User: The target is a DUF3782 domain-containing protein from Gammaproteobacteria.

Target sequence: MDKKSLQGMLNELKGRMLELIVYRELNRCRKTQKPILNFQQRLRPVVRPTSEQQALLAQCGEALFQDIVMNHYVSVPGQITEEIDVVAEGFDAESCWVLAFEVKNRAEKNLPSMTEAQLFVSKVDKLKQHKAQTGKAIKFVCPVYLSAEGFDAEIETWLHEQGVLTTDKAHWES

Starting minibinder: SKLEIAIRAVRRYMKLKALARRANAGSKVYTFMSPFDDADREEADALLDEIDRDMSALYASGFTDDDLD

Modelled complex:
Amino acid sequence: MDKKSLQGMLNELKGRMLELIVYRELNRCRKTQKPILNFQQRLRPVVRPTSEQQALLAQCGEALFQDIVMNHYVSVPGQITEEIDVVAEGFDAESCWVLAFEVKNRAEKNLPSMTEAQLFVSKVDKLKQHKAQTGKAIKFVCPVYLSAEGFDAEIETWLHEQGVLTTDKAHWES
Amino acid sequence: SKLEIAIRAVRRYMKLKALARRANAGSKVYTFMSPFDDADREEADALLDEIDRDMSALYASGFTDDDLD
């Protein structure tokens, strides 16, 4: 393998490594039939959380997931197909539930932009529409934005207002 | 050496990608890490464990692009 090819593949792997870590952890929870350990503590705090956000944190922290997918395909008729970085899905006879991650592994100078935050919210809306087509009741959809080096305060506040939870590498890997 | 660890991590990542490509054969939509049967999931999990160890070691060693020269 020449140096250029090695460097290119290593850069690709570095960029994807945080997604792979999230996938592996969720898949271990699936294999062991255990919820995500200390889920709420692994997130950046929400200032003045709504009762809906408190319920979401509790439900997701106790849930079991049966299928973990990287690069989850989301298709809504008449719209462009989107990808969500990591999705964990669970279901029982009556209902389904979803945990969905956007993952950015960037330096502190490249924190997520408002455009990128808006894109993730749009992907989550499409995911909700997609799940509504299954015929099962939706217990919850828990969207999480993981930015390795954190967030600009304005953008994080906006995400919380949209019902999106936030975390960073330090909190998630704590 | 740092270079040897980097090469090993990349080779395992390439194997993981190849596994995903074979698992998606005949599909119109490619999804990374989702099309696996149970045997492929076990292989992918093992590759991920090895990749994580190697990348953690590179991080701890202070590996930079200069080490590729």
């Amino acid at each position: 393998m020449d140096k250029k090819s090695l460097q290119g593949m290593l850069n690709e792997l570095k960029g994807r490594m945080l997604e792979l870590i999230v996938y592996r952890e969720l898949n271990r929870c699936r294999k062991t039939q255990k919820p995500i350990l200390n889920f709420q503590q692994r997130l950046r705090p929400v200032v003045r959380p709504t009762s809906e956000q408190q319920a979401l944190l509790a439900q997701c922290g106790e849930a079991l997931f049966q299928d973990i997918v990287m690069n989850h395909y989301v298709s809504v008729p008449g719209q462009i197909t989107e990808e969500i970085d990591v999705v964990a899905e669970g279901f029982d006879a009556e209902s389904c539930w979803v945990l969905a991650f956007e993952v950015k592994n960037r330096a502190e100078k490249n924190l997520p932009s408002m455009t990128e935050a808006q894109l993730f919210v749009s992907k989550v809306d499409k995911l909700k529409q997609h799940k509504a087509q299954t015929g099962k009741a939706i217990k919850f959809v828990c969207p999480v934005y993981l930015s390795a080096e954190g967030f600009d305060a304005e953008i994080e506040t906006w995400l919380h207002e949209q019902g999106v939870l936030t975390t960073d590498k330090a909190h998630w890997e704590s | 050496s740092k270079l040897e660890i980097a090469i090993r991590a990349v080779r395992r990542y390439m194997k993981l990608k190849a596994l995903a490509r074979r698992a998606n054969a005949g599909s119109k939509v490619y999804t990374f890490m989702s099309p696996f049967d149970d045997a492929d999931r076990e292989e992918a999990d093992a590759l991920l464990d090895e990749i994580d160890r190697d990348m953690s070691a590179l991080y701890a060693s202070g590996f930079t692009d200069d080490d590729l020269d």

All structures and effects on binding here are computed, not measured. What do A9->S and M14->E in the binder's first helix do, together with R41->I in its second?

Model: Predicted binding is essentially unchanged, so the starting design remains the reference. Position 14 trades the target's M1 for M9. Losing R41 removes a salt bridge to target D67, but also a positive charge close to target R30, and these effects may cancel.

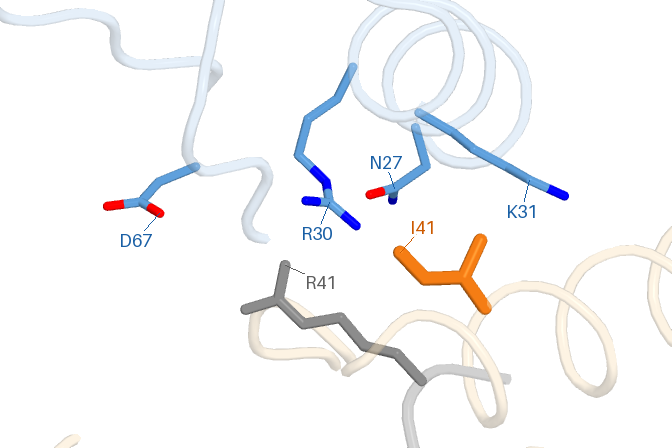
R41->I, with the old side chain gray, the new one orange, and target N27, R30, K31 and D67 blue. Throughout, dashed lines are the polar contacts of just the one model drawn; the description keeps to bonds found in a majority of the models.

User: What about A6->L in the first helix, F32->Y in the central loop and D52->N in the second helix?

Model: This variant is predicted to diminish binding sharply. F32 lies against target R16, M70 and N71 and shares a backbone hydrogen bond with M70, whereas Y32 relocates to target H72, E89, H130 and K131. Neutral N52 gives up the salt bridge to target R24. Either loss could outweigh the new leucine's packing against target L6 and L10.

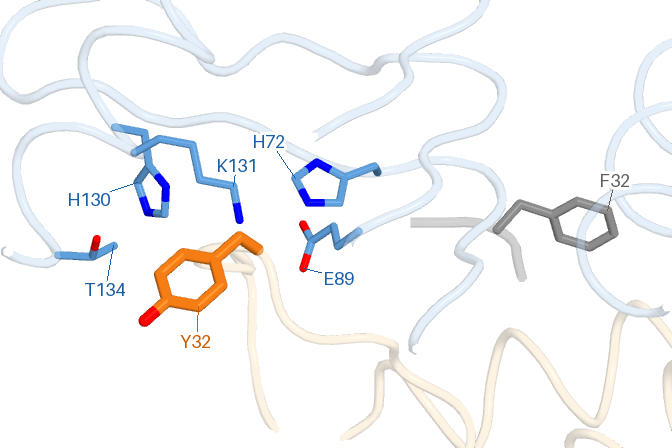
F32->Y near target H72, E89, H130 and K131, with the old binder overlaid on the new pose.

User: And Y13->M in the first helix with D65->H in the tail?

Model: Predicted binding is greatly reduced, and the pose shifts. The Y13 ring spans target M9, E12, L13 and R16, with a hydrogen bond to E12, while methionine only grazes E12. H65 also loses the hydrogen bond to target Q7, so both mutations may contribute.

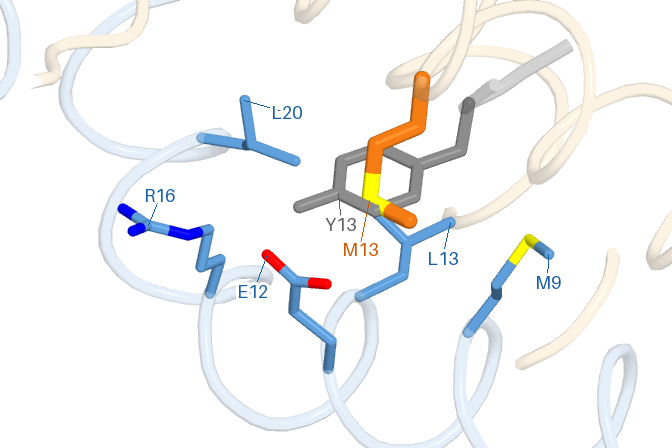
Y13->M beside target M9, E12, L13, R16 and L20.

User: How does Y13->R fare with F63->E in the tail?

Model: The pair is computed to be strongly unfavorable. R13 forms a salt bridge with target E12, but sits near the like-charged target R16 and no longer covers M9. E63 abandons the phenylalanine's contact with target L10. Charged side chains seem poor substitutes for aromatic rings along this largely nonpolar stripe.

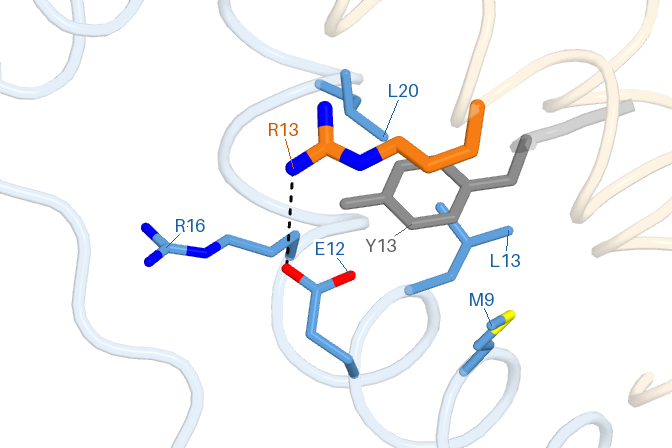
Y13->R beside target M9, E12, L13, R16 and L20.

User: What happens with S34->W in the central loop, D45->E in the second helix and F63->L?

Model: Predicted binding stays about level. The longer E45 keeps target N27 and K31 and adds a salt bridge to R28. Meanwhile, W34 only brushes target V69 and L63 loosens from target L10, perhaps offsetting that gain. The reference stays the same.

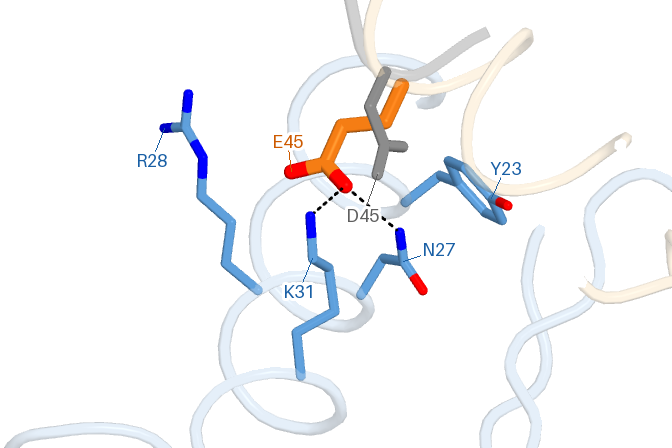
D45->E among target Y23, N27, R28 and K31.

User: What about L3->S and V10->L in the first helix, with E42->W in the second?

Model: They are predicted to diminish binding drastically. V10 nestles among target M1, L6, M9 and L10. Leucine reaches target L13 instead of M1, and binder I7 loses target L6, suggesting that extra bulk disturbs the fit. W42 rests against target K31 but cannot preserve the salt bridge. Position 3 has little contact to lose.

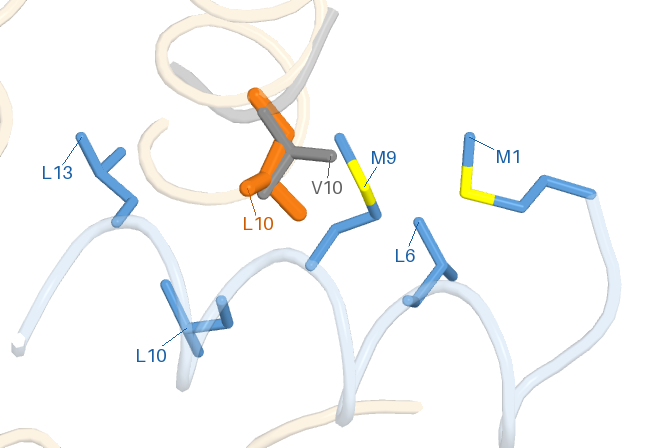
V10->L among target M1, L6, M9, L10 and L13.

User: And V29->N in the central loop with D45->E?

Model: Predicted binding is improved, and this variant becomes the reference, carrying both mutations forward. The contacts do not readily explain why. N29 touches target Y73 less than valine does, E45 keeps the same target partners, N27 and K31, and binder Y13 gains contact with target L20.

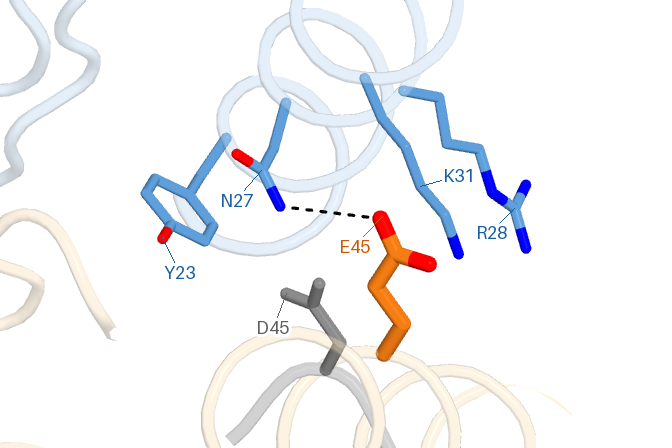
D45->E with target Y23, N27, R28 and K31.

User: How do M33->L in the central loop, L48->I in the second helix and D65->Y compare with that reference?

Model: They are computed to be unfavorable. M33 lies against target Y23 and M70, but L33 finds no lasting partner, and I48 loses the leucine's close fit with target L20, Y23 and R24. The binder docks differently, with Y65 leaving target Q7 for a patch around K14, L18 and N105. Any of the three could drive that rearrangement.

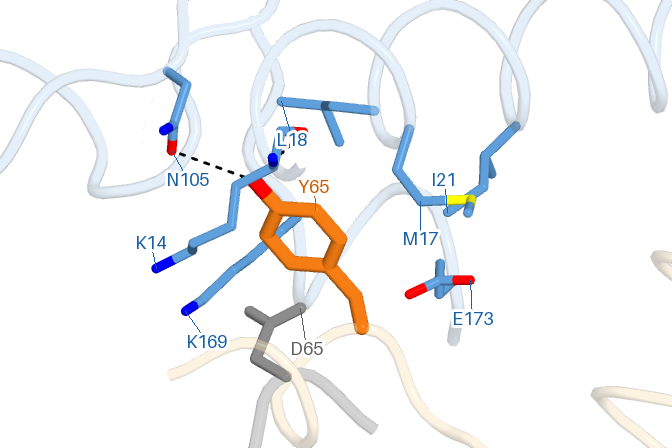
D65->Y near target K14, M17, L18 and N105, with the old binder overlaid on the new pose.

User: What do T31->S and D37->T in the central loop do with D69->N at the tail's end?

Model: They are computed to be roughly neutral and are not kept. S31 has less hold on target V69, position 37 has no stable partner either way, and binder N69 loses the salt bridge to target K3. That terminal charge pair appears dispensable.

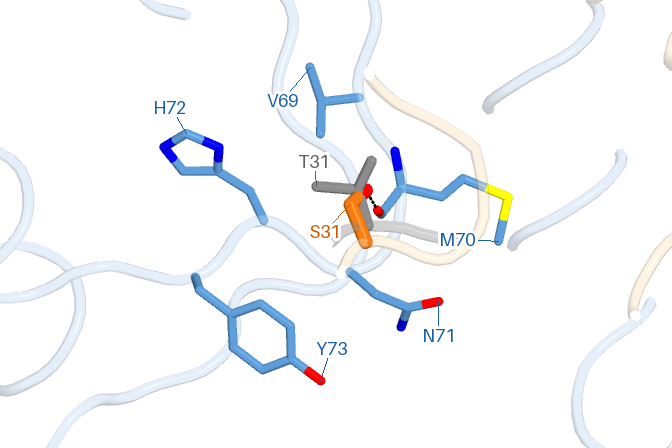
T31->S along target V69, M70, N71, H72 and Y73.

User: What about S34->G and F36->L in the central loop, plus D38->E in the second helix?

Model: This combination is predicted to boost binding, and all three mutations join the reference. D38 has no regular partner, whereas the longer E38 reaches target R30 for a salt bridge. Positions 34 and 36 stay peripheral, but binder N29 and T31 gain backbone hydrogen bonds to target H72 and N71, and Y13 gains a hydrogen bond to target R16. Glycine's flexibility may help the loop settle against the target strand, though the contributions cannot be separated.

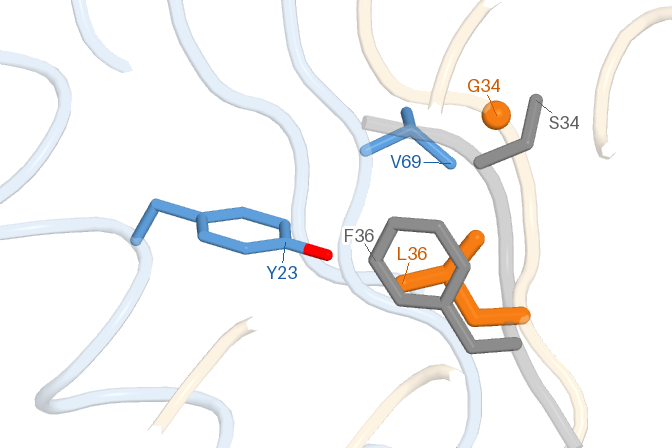
S34->G and F36->L near target Y23 and V69.

User: And I7->M in the first helix with F32->L and E42->K?

Model: Predicted binding is reduced. M7 and L32 keep their predecessors' neighbors, but K42 loses the salt bridge to target K31. Reversing the charge opposite a basic patch is a plausible cause, although binder Y13 also loosens from target R16, and N29 loses its bond to target H72.

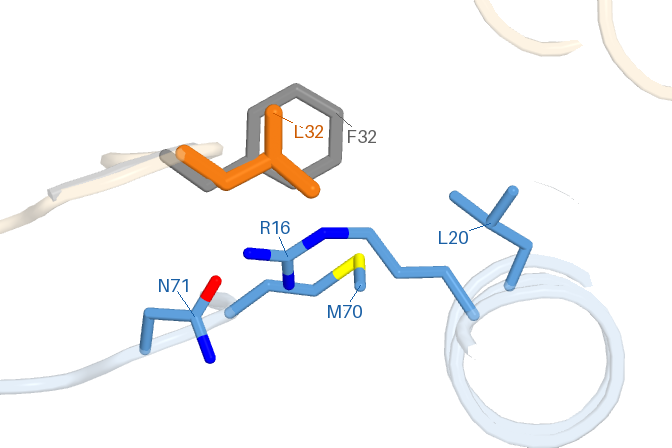
F32->L beside target R16, L20, M70 and N71.

User: What is the effect of M33->E, E38->H and E42->I?

Model: The variant is computed to be unfavorable. E33 turns to target N27 and R30, giving up methionine's packing with target Y23 and M70 and its backbone bond to M70. H38 and I42 lose the salt bridges to target R30 and K31, respectively. The new polar contacts apparently do not make up for these losses.

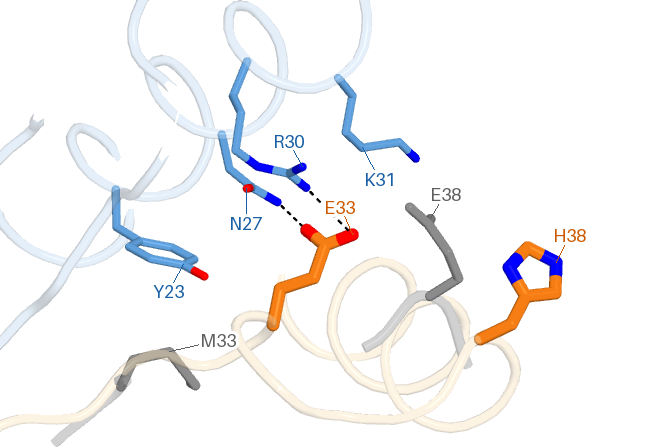
M33->E and E38->H near target Y23, N27, R30 and K31, with the old binder overlaid on the new pose.

User: How about A9->L, M33->I and D52->N?

Model: They are predicted to diminish binding. L9 fits more closely against target L13, and I33 preserves methionine's contacts. N52, however, loses the salt bridge to target R24 and most of its contact with M17. Both variants containing D52->N fall behind, suggesting that this charge matters, though neither isolates it.

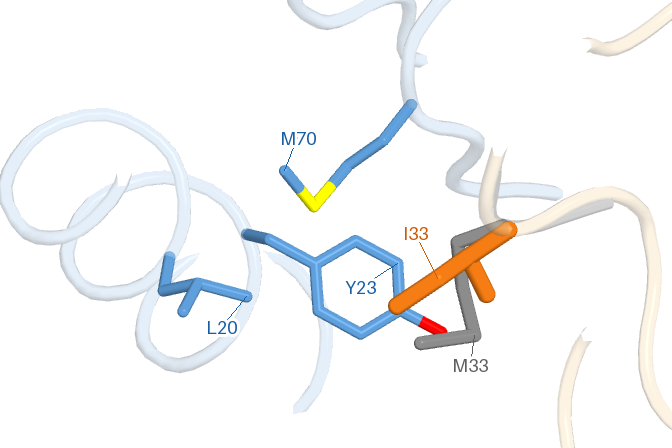
M33->I beside target L20, Y23 and M70.

User: What if L48->I and D65->Y are made with M33 left in place?

Model: Predicted binding is sharply reduced. The pose changes again, with I48 only skimming target Y23 and N27, and Y65 lodging among target K14, L18, I21 and K169. This pair therefore upsets the modelled interface without M33->L, despite the tyrosine's new contacts.

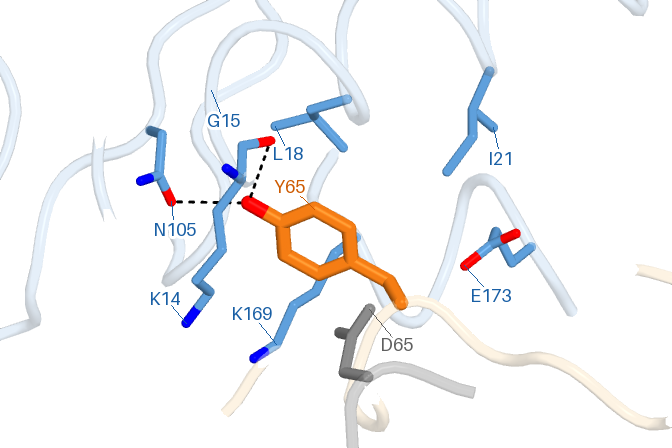
D65->Y near target K14, L18, I21 and K169, with the old binder overlaid on the new pose.

User: And D65->Y with D69->N?

Model: This pair is computed to be highly unfavorable. The binder again takes a different pose, its tail exchanging target Q7 and K3 for the region around K14. Since D69->N is tolerated in an earlier variant, and every D65->Y variant changes pose, the tyrosine is the likelier cause.

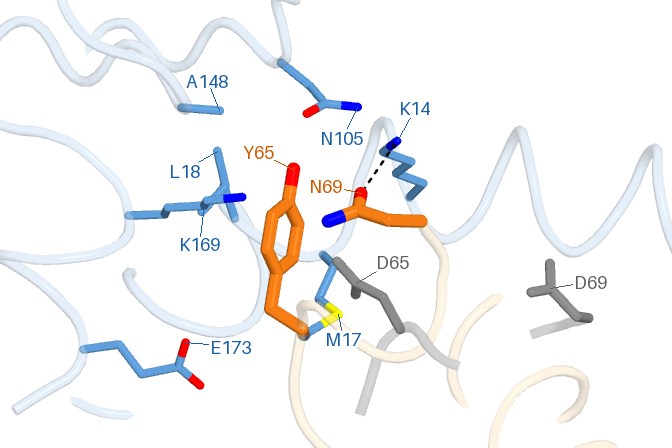
D65->Y and D69->N near target K14, M17, L18 and N105, with the old binder overlaid on the new pose.

User: What do A9->G and E42->A do with L68->Q in the tail?

Model: Predicted binding is reduced. L68 rests against target K3, L6 and Q7, contacts that polar glutamine does not maintain, and A42 cannot pair with target K31. G9 changes little at the interface, though glycine may destabilize the helix.

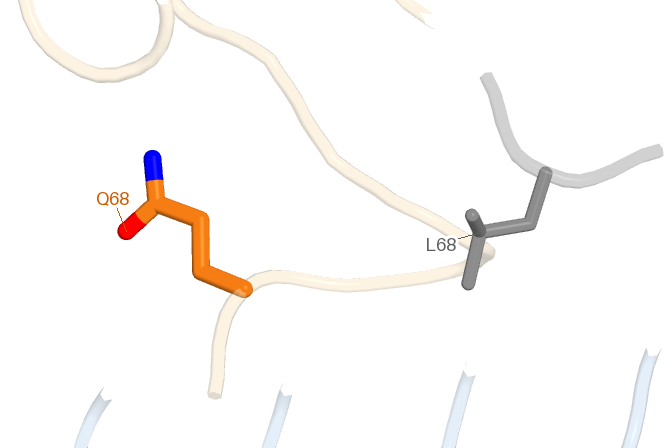
L68->Q, with no target residue close enough to be drawn.

User: Which design comes out best overall?

Model: It is the reference carrying V29->N, S34->G, F36->L, D38->E and D45->E. Its predicted binding is greatly improved over the start, and its interface is modelled with confidence.

Final sequence: SKLEIAIRAVRRYMKLKALARRANAGSKNYTFMGPLDEADREEAEALLDEIDRDMSALYASGFTDDDLD

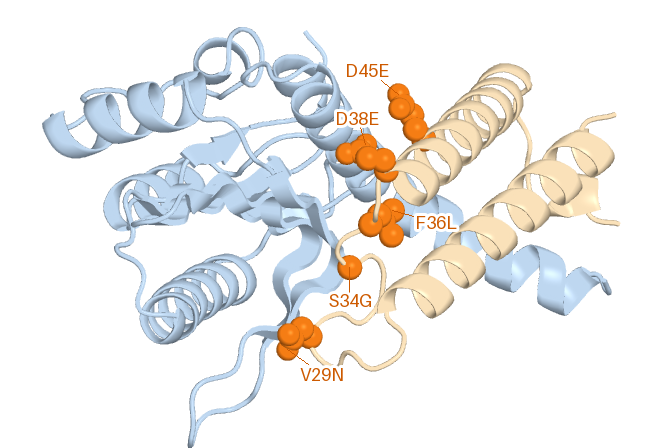
The whole final complex, with the target pale blue, the binder pale orange and side chains that differ from the start as orange spheres.

User: What does this target want from a binder?

Model: The predictions favor nonpolar side chains along the target's helical stripe of L6, M9, L10, L13, M17 and L20, supplied by binder I7, a compact V10, L48, I51, M55, F63 and L68. Tyrosine suits position 13, combining packing with hydrogen bonds to target E12 and R16. In the central loop, they favor backbone pairing with target M70 to Y73, supported by hydrophobic F32 and M33. On the second helix, they favor acids at 38, 42, 45, 49 and 52, facing target R24, R28, R30 and K31.

Because the mutations come in groups, individual preferences remain inferences. The predictions argue against replacing Y13, enlarging V10, removing the acids at 42 or 52, making 33, 63 or 68 polar, and putting a ring at 65, where added contacts can come at the cost of the whole pose.